# Minibinder design against a bacterial HIT family protein

The target is a HIT family protein from bacteria.

Target sequence: MTNQTAKRFGYPDTTIQEYDHWIVLLRQQQITLGSLVMCAKSEVTEFSALPEGAYAEMGLVIQDIERVLRETFEYEKINYLMLMMVDPNVHFHVLPRYSGSRSACGLTIIDHGWPAAPKLDKARDLNAEEVDKLCNYVRDRWQCAA

Starting minibinder: GKSFAAFLSDRDSKNNYFIFGSKKGDIVTINIMVRDKDGNTDFKFLTARDENGELTLVKEKSSSKDIDEDIVDLALDLAKQVFADFR

The two are predicted to dock like this:
């Protein structure tokens, strides 16, 4: 079962990996190349209200995210942002950071905010074909690096 | 009020930063915590006034160890973006 926020970020089509308490989704509006959403499955709307198991699993999810994104895109820094200003369920925007631009799957995306805060309004909006390609690219690496 | 949290990981320094920001009326508060490679923690607490999306620092307090100015600038810029109605 999943929540309204995960659906807003394209579940199930954008799903990279599903866990017991979390879903890792590809962010369709790519703020930086490889931007993901780590979305809780719970319907709660406060970070402190998650099932206890979600916090324990979060560490494992983060380890997988960093392993795959590091190997795939060679990011320099990574940001996790829990904003929840519009979408109410617990989720983190996961933004690998780069000096300049990064390329993969025929996409070149500039990290407009480097070395400062990410520019949340400068995302590259991917079309369906681009989403499909980038999802598969990341999914393949998730499985291979296991 | 409004709030946000950010977690930042720096591969080179191996520092991990936790940033919590909140806004009540015109007052924005930002807490920055850093955990270094040895497990030591330090903090910086900022109070700013939001005047139409521009943050003016009113007060700051920190532990004895300085937090990188680039991280402070990042936290302020992030707060500006989030509290300027990122939707």
């Amino acid at each position: 079962m999943t929540n309204q926020t995960a659906k807003r970020f394209g579940y199930p089509d954008t799903t990279i990996q599903e866990y017991d308490h979390w879903i890792v989704l590809l962010r369709q509006q790519q703020i930086t190349l490889g931007s993901l959403v780590m979305c809780a499955k719970s319907e709660v709307t406060e970070f402190s209200a998650l099932p206890e198991g979600a916090y324990a699993e979060m560490g494992l999810v983060i380890q997988d995210i960093e392993r795959v994104l590091r190997e795939t895109f060679e990011y320099e820094k990574i940001n996790y942002l829990m904003l929840m200003m519009v979408d109410p369920n617990v989720h983190f925007h996961v933004l690998p950071r780069y000096s300049g631009s990064r390329s993969a799957c025929g996409l070149t995306i500039i990290d407009h905010g480097w070395p400062a805060a990410p520019k949340l309004d400068k995302a590259r909006d991917l079309n369906a074909e681009e989403v499909d390609k980038l999802c598969n690219y990341v999914r393949d690496r998730w499985q291979c690096a296991a | 009020g409004k709030s946000f949290a950010a977690f930042l990981s720096d591969r080179d320094s191996k520092n991990n930063y936790f940033i919590f920001g909140s806004k009540k009326g015109d007052i924005v508060t930002i807490n920055i915590m850093v955990r270094d490679k040895d497990g030591n923690t330090d903090f910086k607490f900022l109070t700013a006034r939001d005047e139409n999306g521009e943050l003016t620092l009113v007060k700051e307090k920190s532990s004895s160890k300085d937090i990188d100015e680039d991280i402070v600038d990042l936290a302020l810029d992030l707060a500006k973006q989030v509290f300027a109605d990122f939707r």

All structures and changes in binding described here are computed predictions, and none has been checked by experiment.

## Step 1: E60A

Binder E60, in strand 5, has no lasting contact with the target. With alanine there, predicted affinity is about the same. A60 makes no contact either, which probably explains why losing the charge matters little. The starting design remains the current lead.

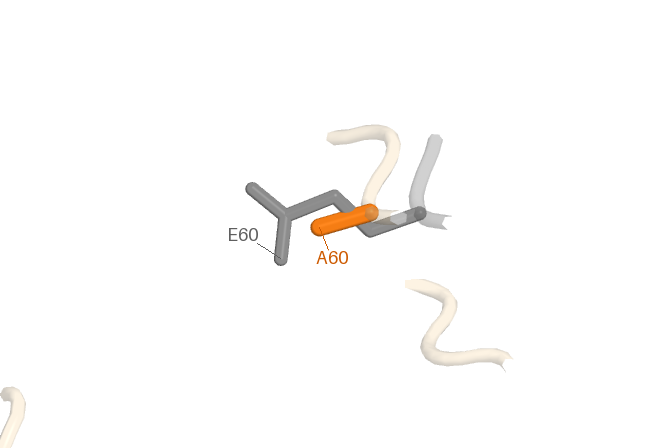
E60A, with the old side chain gray and the new one orange; target residues, blue in other close-ups, are too distant to draw. Dashes in these pictures mark polar contacts in a single prediction; the description keeps to bonds found in a majority of the models.

## Step 2: F7I/V82M

In binder strand 1, F7 lies against target Y80 and shares a backbone hydrogen bond with it. V82, in the binder's helix, meets target L83 and M85. The pair comes out behind in the prediction and is dropped. The complex cannot be modelled reliably, so either the lost ring or the longer helix side chain could be responsible.

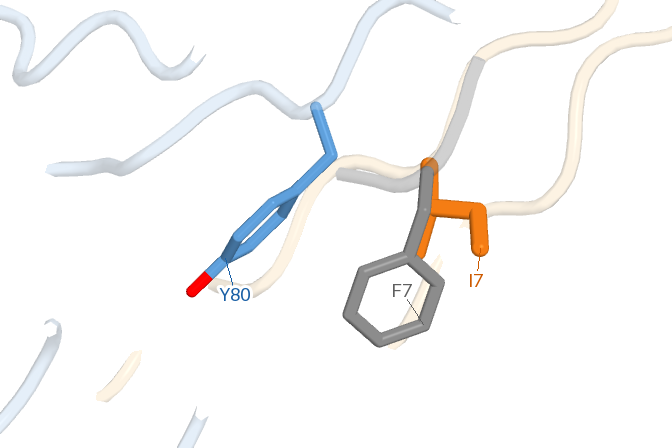
F7I beside target Y80.

## Step 3: R11V

Binder loop residue R11 touches target R70 and Y75 and hydrogen-bonds to the Y75 backbone, with its positive charge close to that of R70. Valine comes out level in the prediction and is not kept. V11 touches target R70, Y75 and E76 and forms a backbone bond with E76. Relief of the repulsion may offset the lost bond to Y75.

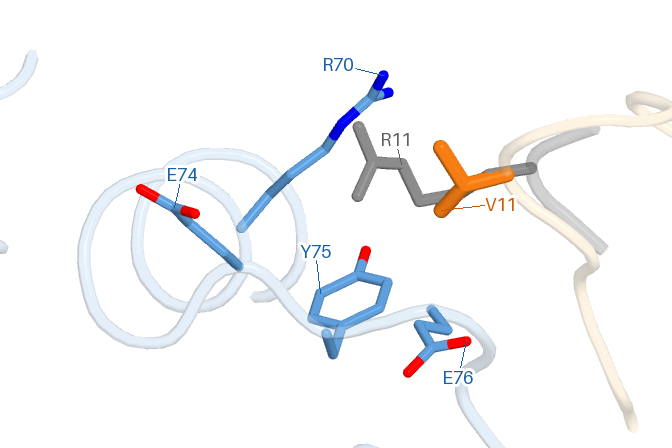
R11V among target R70, E74, Y75 and E76.

## Step 4: D77W

D77, in the binder's helix, rests against target A117 and forms a salt bridge with target K119. Predicted affinity is lower with tryptophan, so the current lead stands. No dependable structure emerges. Tryptophan cannot make the salt bridge, and its bulk may fit poorly beside this target loop.

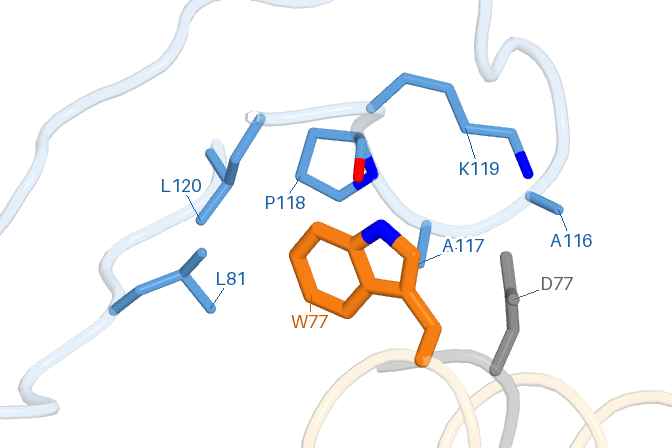
D77W with target L81 and the loop from A116 to L120.

## Step 5: S3M

Binder S3, in strand 1, only grazes target L83 and M85. Methionine leaves predicted affinity essentially unchanged and is not carried forward. M3 is just as marginal to the interface, suggesting that its added nonpolar surface goes unused.

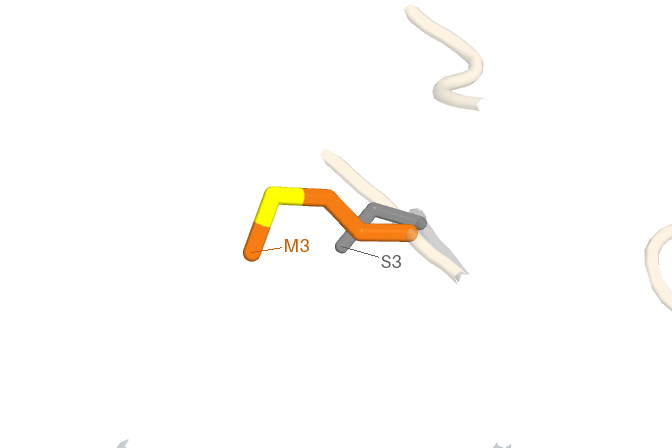
S3M, with no target residue near enough to draw.

## Step 6: L74W

Binder helix residue L74 sits against target A116 and A117. The mutant comes out ahead in the prediction and becomes the current lead. W74 keeps both contacts and also reaches target N79, L81 and P118, although binder F4 and V82 lose touch with target L83. The broad indole ring probably helps by spanning the space between the target's strand and loop.

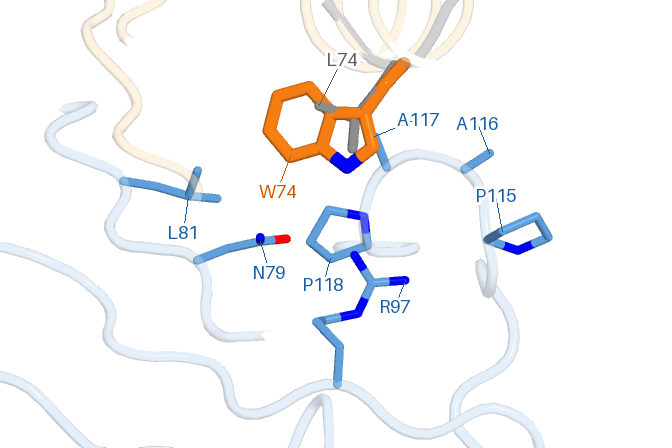
L74W with target N79, L81, R97 and the loop from P115 to P118.

## Step 7: L8K/L78F

Binder L8, in strand 1, brushes target I78 and N79, while L78 in the binder's helix contacts target L81. Predicted affinity is far lower, and both mutations are discarded. The binder's placement is too uncertain to show whether the new charge, the larger ring or both are at fault.

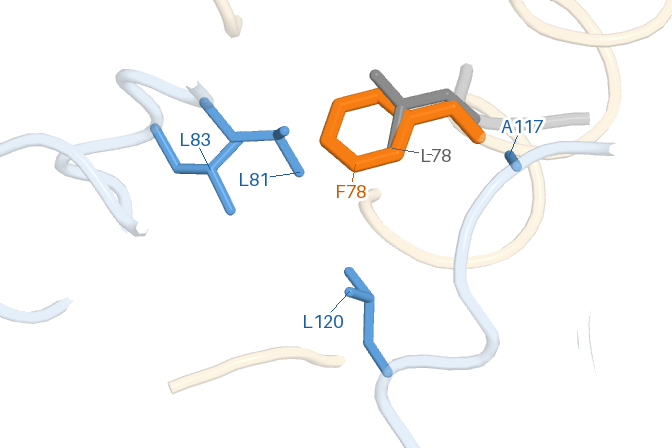
L78F with target L81, L83, A117 and L120.

## Step 8: R11Q

In the current lead, binder R11 lies against the similarly charged target R70. The prediction puts glutamine about even with arginine, which stays. Q11 only skims target R70, Y75 and E76. As with valine, removing the charge brings no net gain, perhaps because arginine's useful contacts go with it.

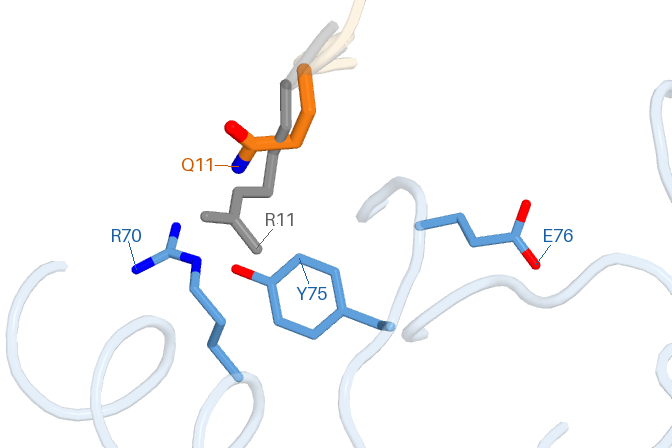
R11Q near target R70, Y75 and E76.

## Step 9: D77N

Binder D77 touches target A117 and pairs its charge with target K119. Predicted affinity hardly moves with asparagine, and the current lead is unchanged. N77 keeps the A117 contact without the salt bridge. The charge thus seems dispensable, which points to bulk as the likelier problem in step 4.

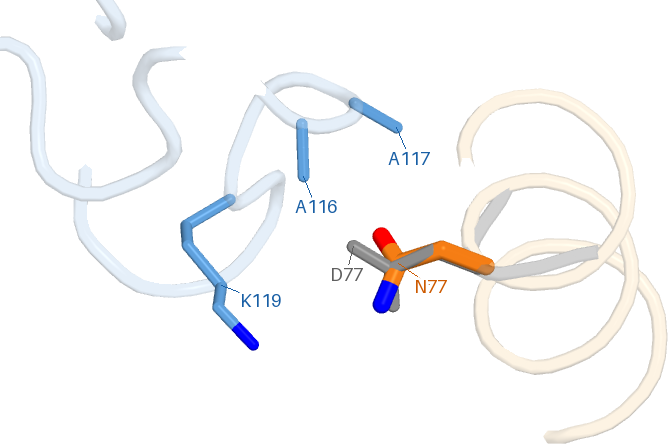
D77N beside target A116, A117 and K119.

## Step 10: Q81W

Binder helix residue Q81 hydrogen-bonds to the backbone of target P118 and L120 and lies along K119 and L120. Tryptophan comes out far behind in the prediction and is rejected. The model gives no trustworthy arrangement, but a large ring plausibly cannot replace an amide able to both donate and accept hydrogen bonds at this loop.

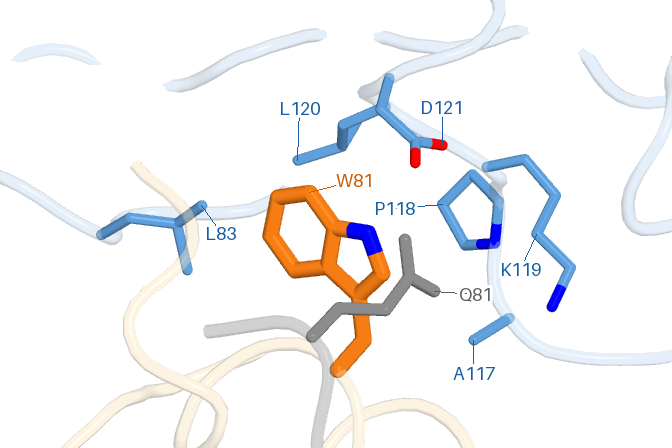
Q81W with target L83 and residues A117 to D121.

## Step 11: A5L

Binder A5, in strand 1, touches target M82 and makes a backbone hydrogen bond with it. Predicted affinity is higher with leucine, which joins the current lead. L5 has the same partner and the same bond. The contacts alone do not explain the gain, though leucine may cover more of the nonpolar methionine.

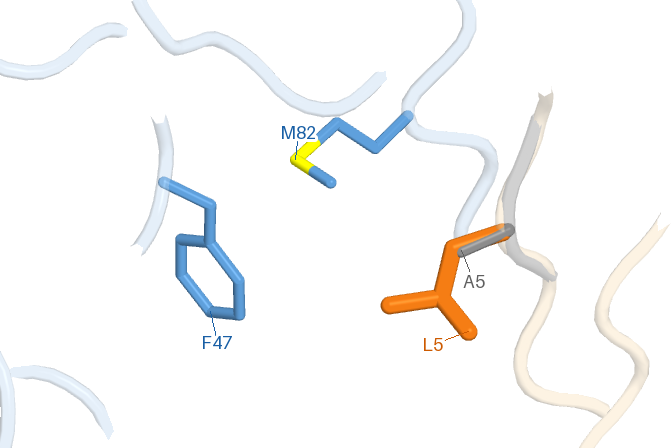
A5L with target F47 and M82.

## Step 12: L8F/W74T

Binder L8 is in slight contact with target I78 and N79, and binder W74 spans target N79, L81 and A116 to P118. Together the mutations give much lower predicted affinity, and neither is kept. No reliable complex is obtained. Threonine is probably too small to stand in for the indole, but the two effects cannot be separated here.

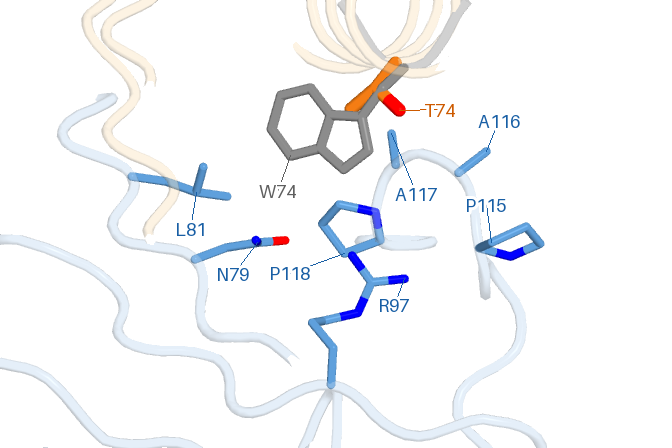
W74T with target N79, L81, R97 and P115 to P118.

## Step 13: D10E/T47E

Binder D10, in strand 1, forms a salt bridge with target K77, while T47 in binder strand 4 has no stable target partner. This pair comes out ahead in the prediction and is carried forward. E10 keeps the salt bridge, and E47 makes no lasting contact. Elsewhere, binder R11 gains a backbone bond with target E76, and binder W74 a hydrogen bond to target N79. A small shift in fit may be the cause, but neither mutation can be credited alone.

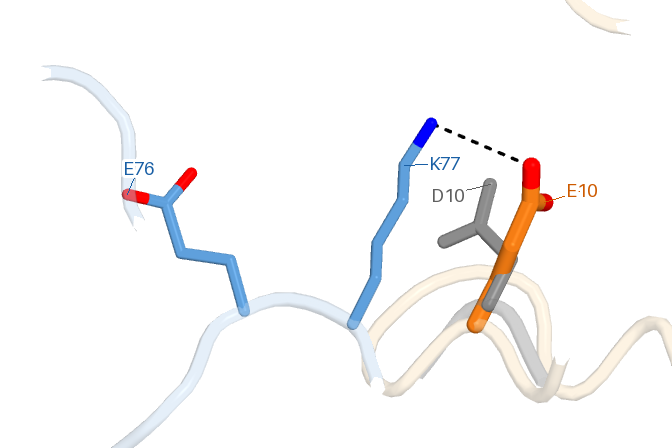
D10E beside target E76 and K77.

## Step 14: L8F

Binder L8, which only grazes target I78 and N79, now changes alone. Predicted affinity is far lower, so leucine stays. F8 presses against target N79, and binder W74 loses its hydrogen bond to that residue and its contact with target L81. Binder F7 newly meets target M58 and I62. The rigid ring appears to disturb how the binder sits, and could account for much of the loss in step 12.

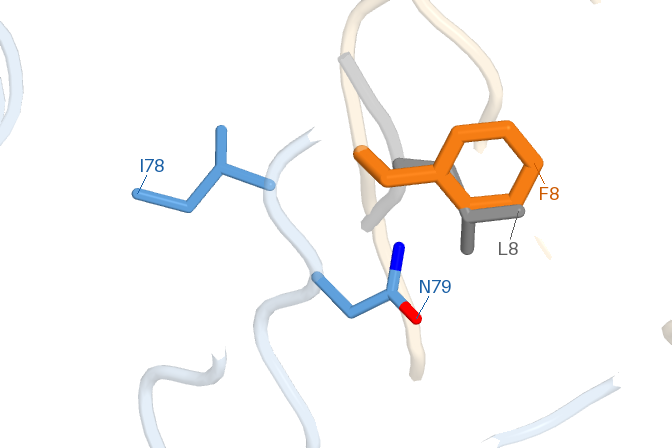
L8F beside target I78 and N79.

## Step 15: W74T/F86Y

Binder W74 hydrogen-bonds to target N79 and covers N79, L81 and A116 to P118. Binder loop residue F86 touches target M85. The double mutant falls far behind in the prediction and is set aside. T74 reaches only target A116 and A117, and Y86 has no stable partner. Binder D77 loses a hydrogen bond to target A117, and binder L78 loses contact with it. New contacts from binder F4 and L8 to target L83 and N79, respectively, apparently cannot make up for the helix's looser hold.

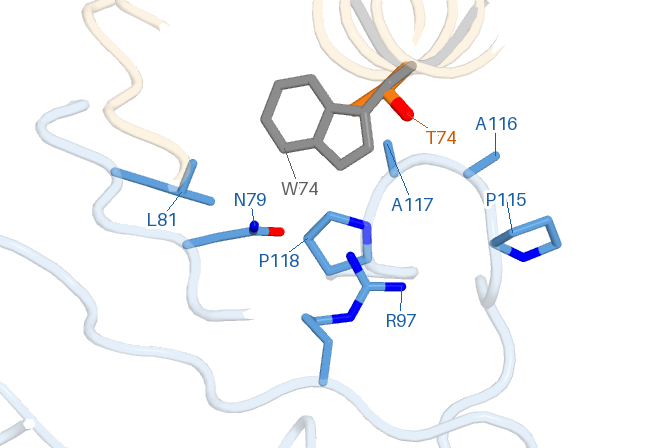
W74T facing target N79, L81, R97 and P115 to P118.

## Step 16: F86Y

Binder F86, next to target M85, is mutated by itself. Predicted affinity is about equal to that of the current lead, which is retained. Y86 again loses the M85 contact, so that contact seems minor, and the large loss in step 15 most likely comes from W74T.

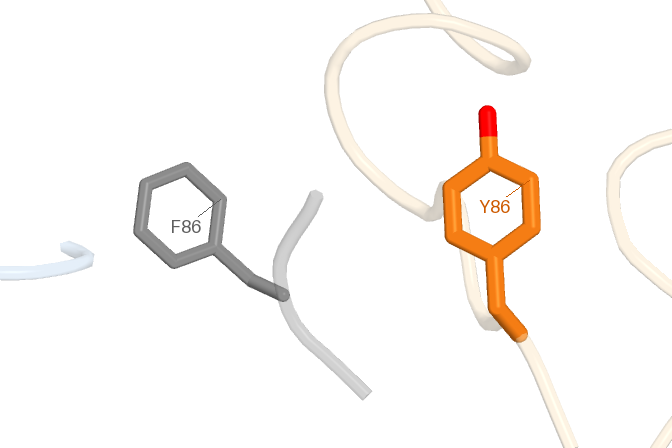
F86Y, with the old binder overlaid on the new pose and no target residue near enough to draw.

## Step 17: L8Q/E10D

Binder L8 lightly touches target I78 and N79, and binder E10 pairs with target K77. Predicted affinity is higher, making this the current lead. Q8 hydrogen-bonds to target N79, and the restored D10 keeps the salt bridge. Binder F4 regains target L83, while binder W74 gives up its bond to target N79 and its contact with L81. A flexible amide plausibly suits the polar N79, though L8Q is not tested alone.

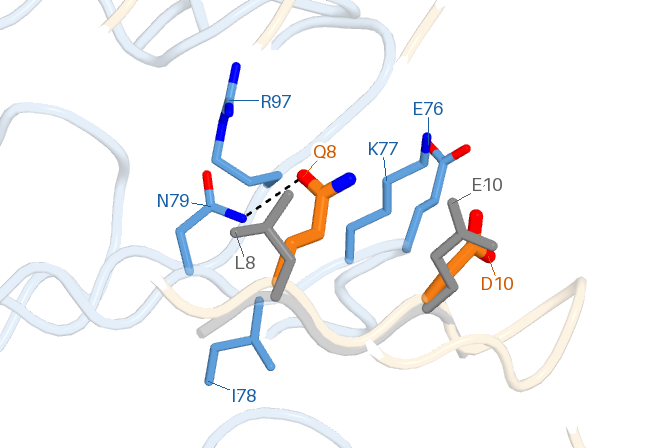
L8Q/E10D with target E76, K77, I78, N79 and R97.

## Step 18: Q8F/D77E

Binder Q8 hydrogen-bonds to target N79. Binder D77 touches target A117, bonds to its backbone and pairs with target K119. The prediction places this variant far behind, and it is dropped. F8 touches N79 without a hydrogen bond, and E77 keeps the A117 contact and salt bridge but not the backbone bond. Binder S9 and R11 lose their backbone bonds to target I78 and E76, binder L78 leaves target A117, and binder F7 again meets target M58 and I62. The resemblance to step 14 implicates F8, though E77 may contribute.

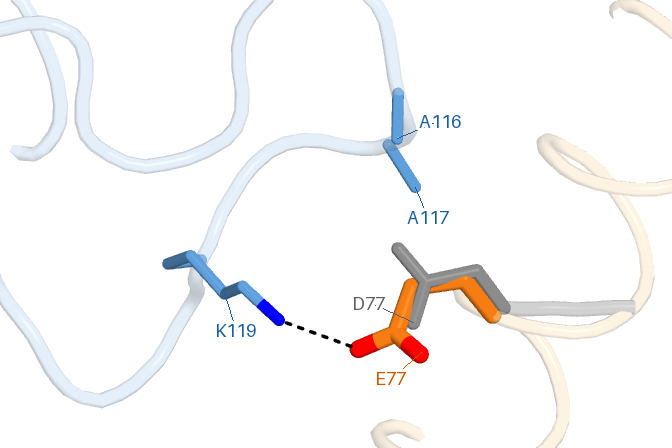
D77E beside target A116, A117 and K119.

## The final design

The best design is the one from step 17, carrying A5L/L8Q/T47E/L74W. Its predicted affinity is far higher than that of the start, and its interface is modelled with confidence.

Final sequence: GKSFLAFQSDRDSKNNYFIFGSKKGDIVTINIMVRDKDGNTDFKFLEARDENGELTLVKEKSSSKDIDEDIVDWALDLAKQVFADFR

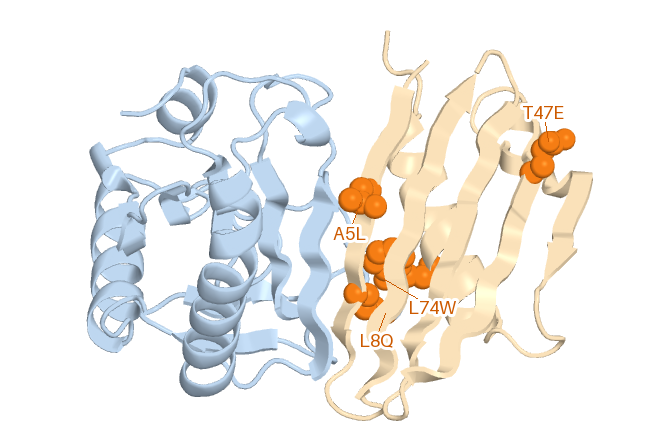
The final complex, with the target pale blue, the binder pale orange and side chains that differ from the start as orange spheres.

## What this target wants from a binder

The predictions favor a binder strand that pairs with the target's backbone, joining binder positions 5, 7, 9 and 11 to target M82, Y80, I78 and E76. Along it, they prefer leucine to alanine at position 5, against target M82. The best design also has glutamine at 8 for target N79 and an acid at 10, where either aspartate or glutamate reaches target K77.

On the binder's helix, they favor a large aromatic at 74, between target N79 and the A116 to P118 loop, and glutamine at 81 to bond with the backbone of target P118 and L120. Position 77 accepts a small polar side chain, charged or neutral. Binder L78 and V82 supply nonpolar contact with target L81, L83 and M85, though they, like F7, are only mutated in pairs.

The changes to avoid, by prediction, are phenylalanine at binder position 8, tryptophan at 77 or 81, and threonine at 74. The substitutions tried at 3, 11, 60 and 86 make little predicted difference on their own.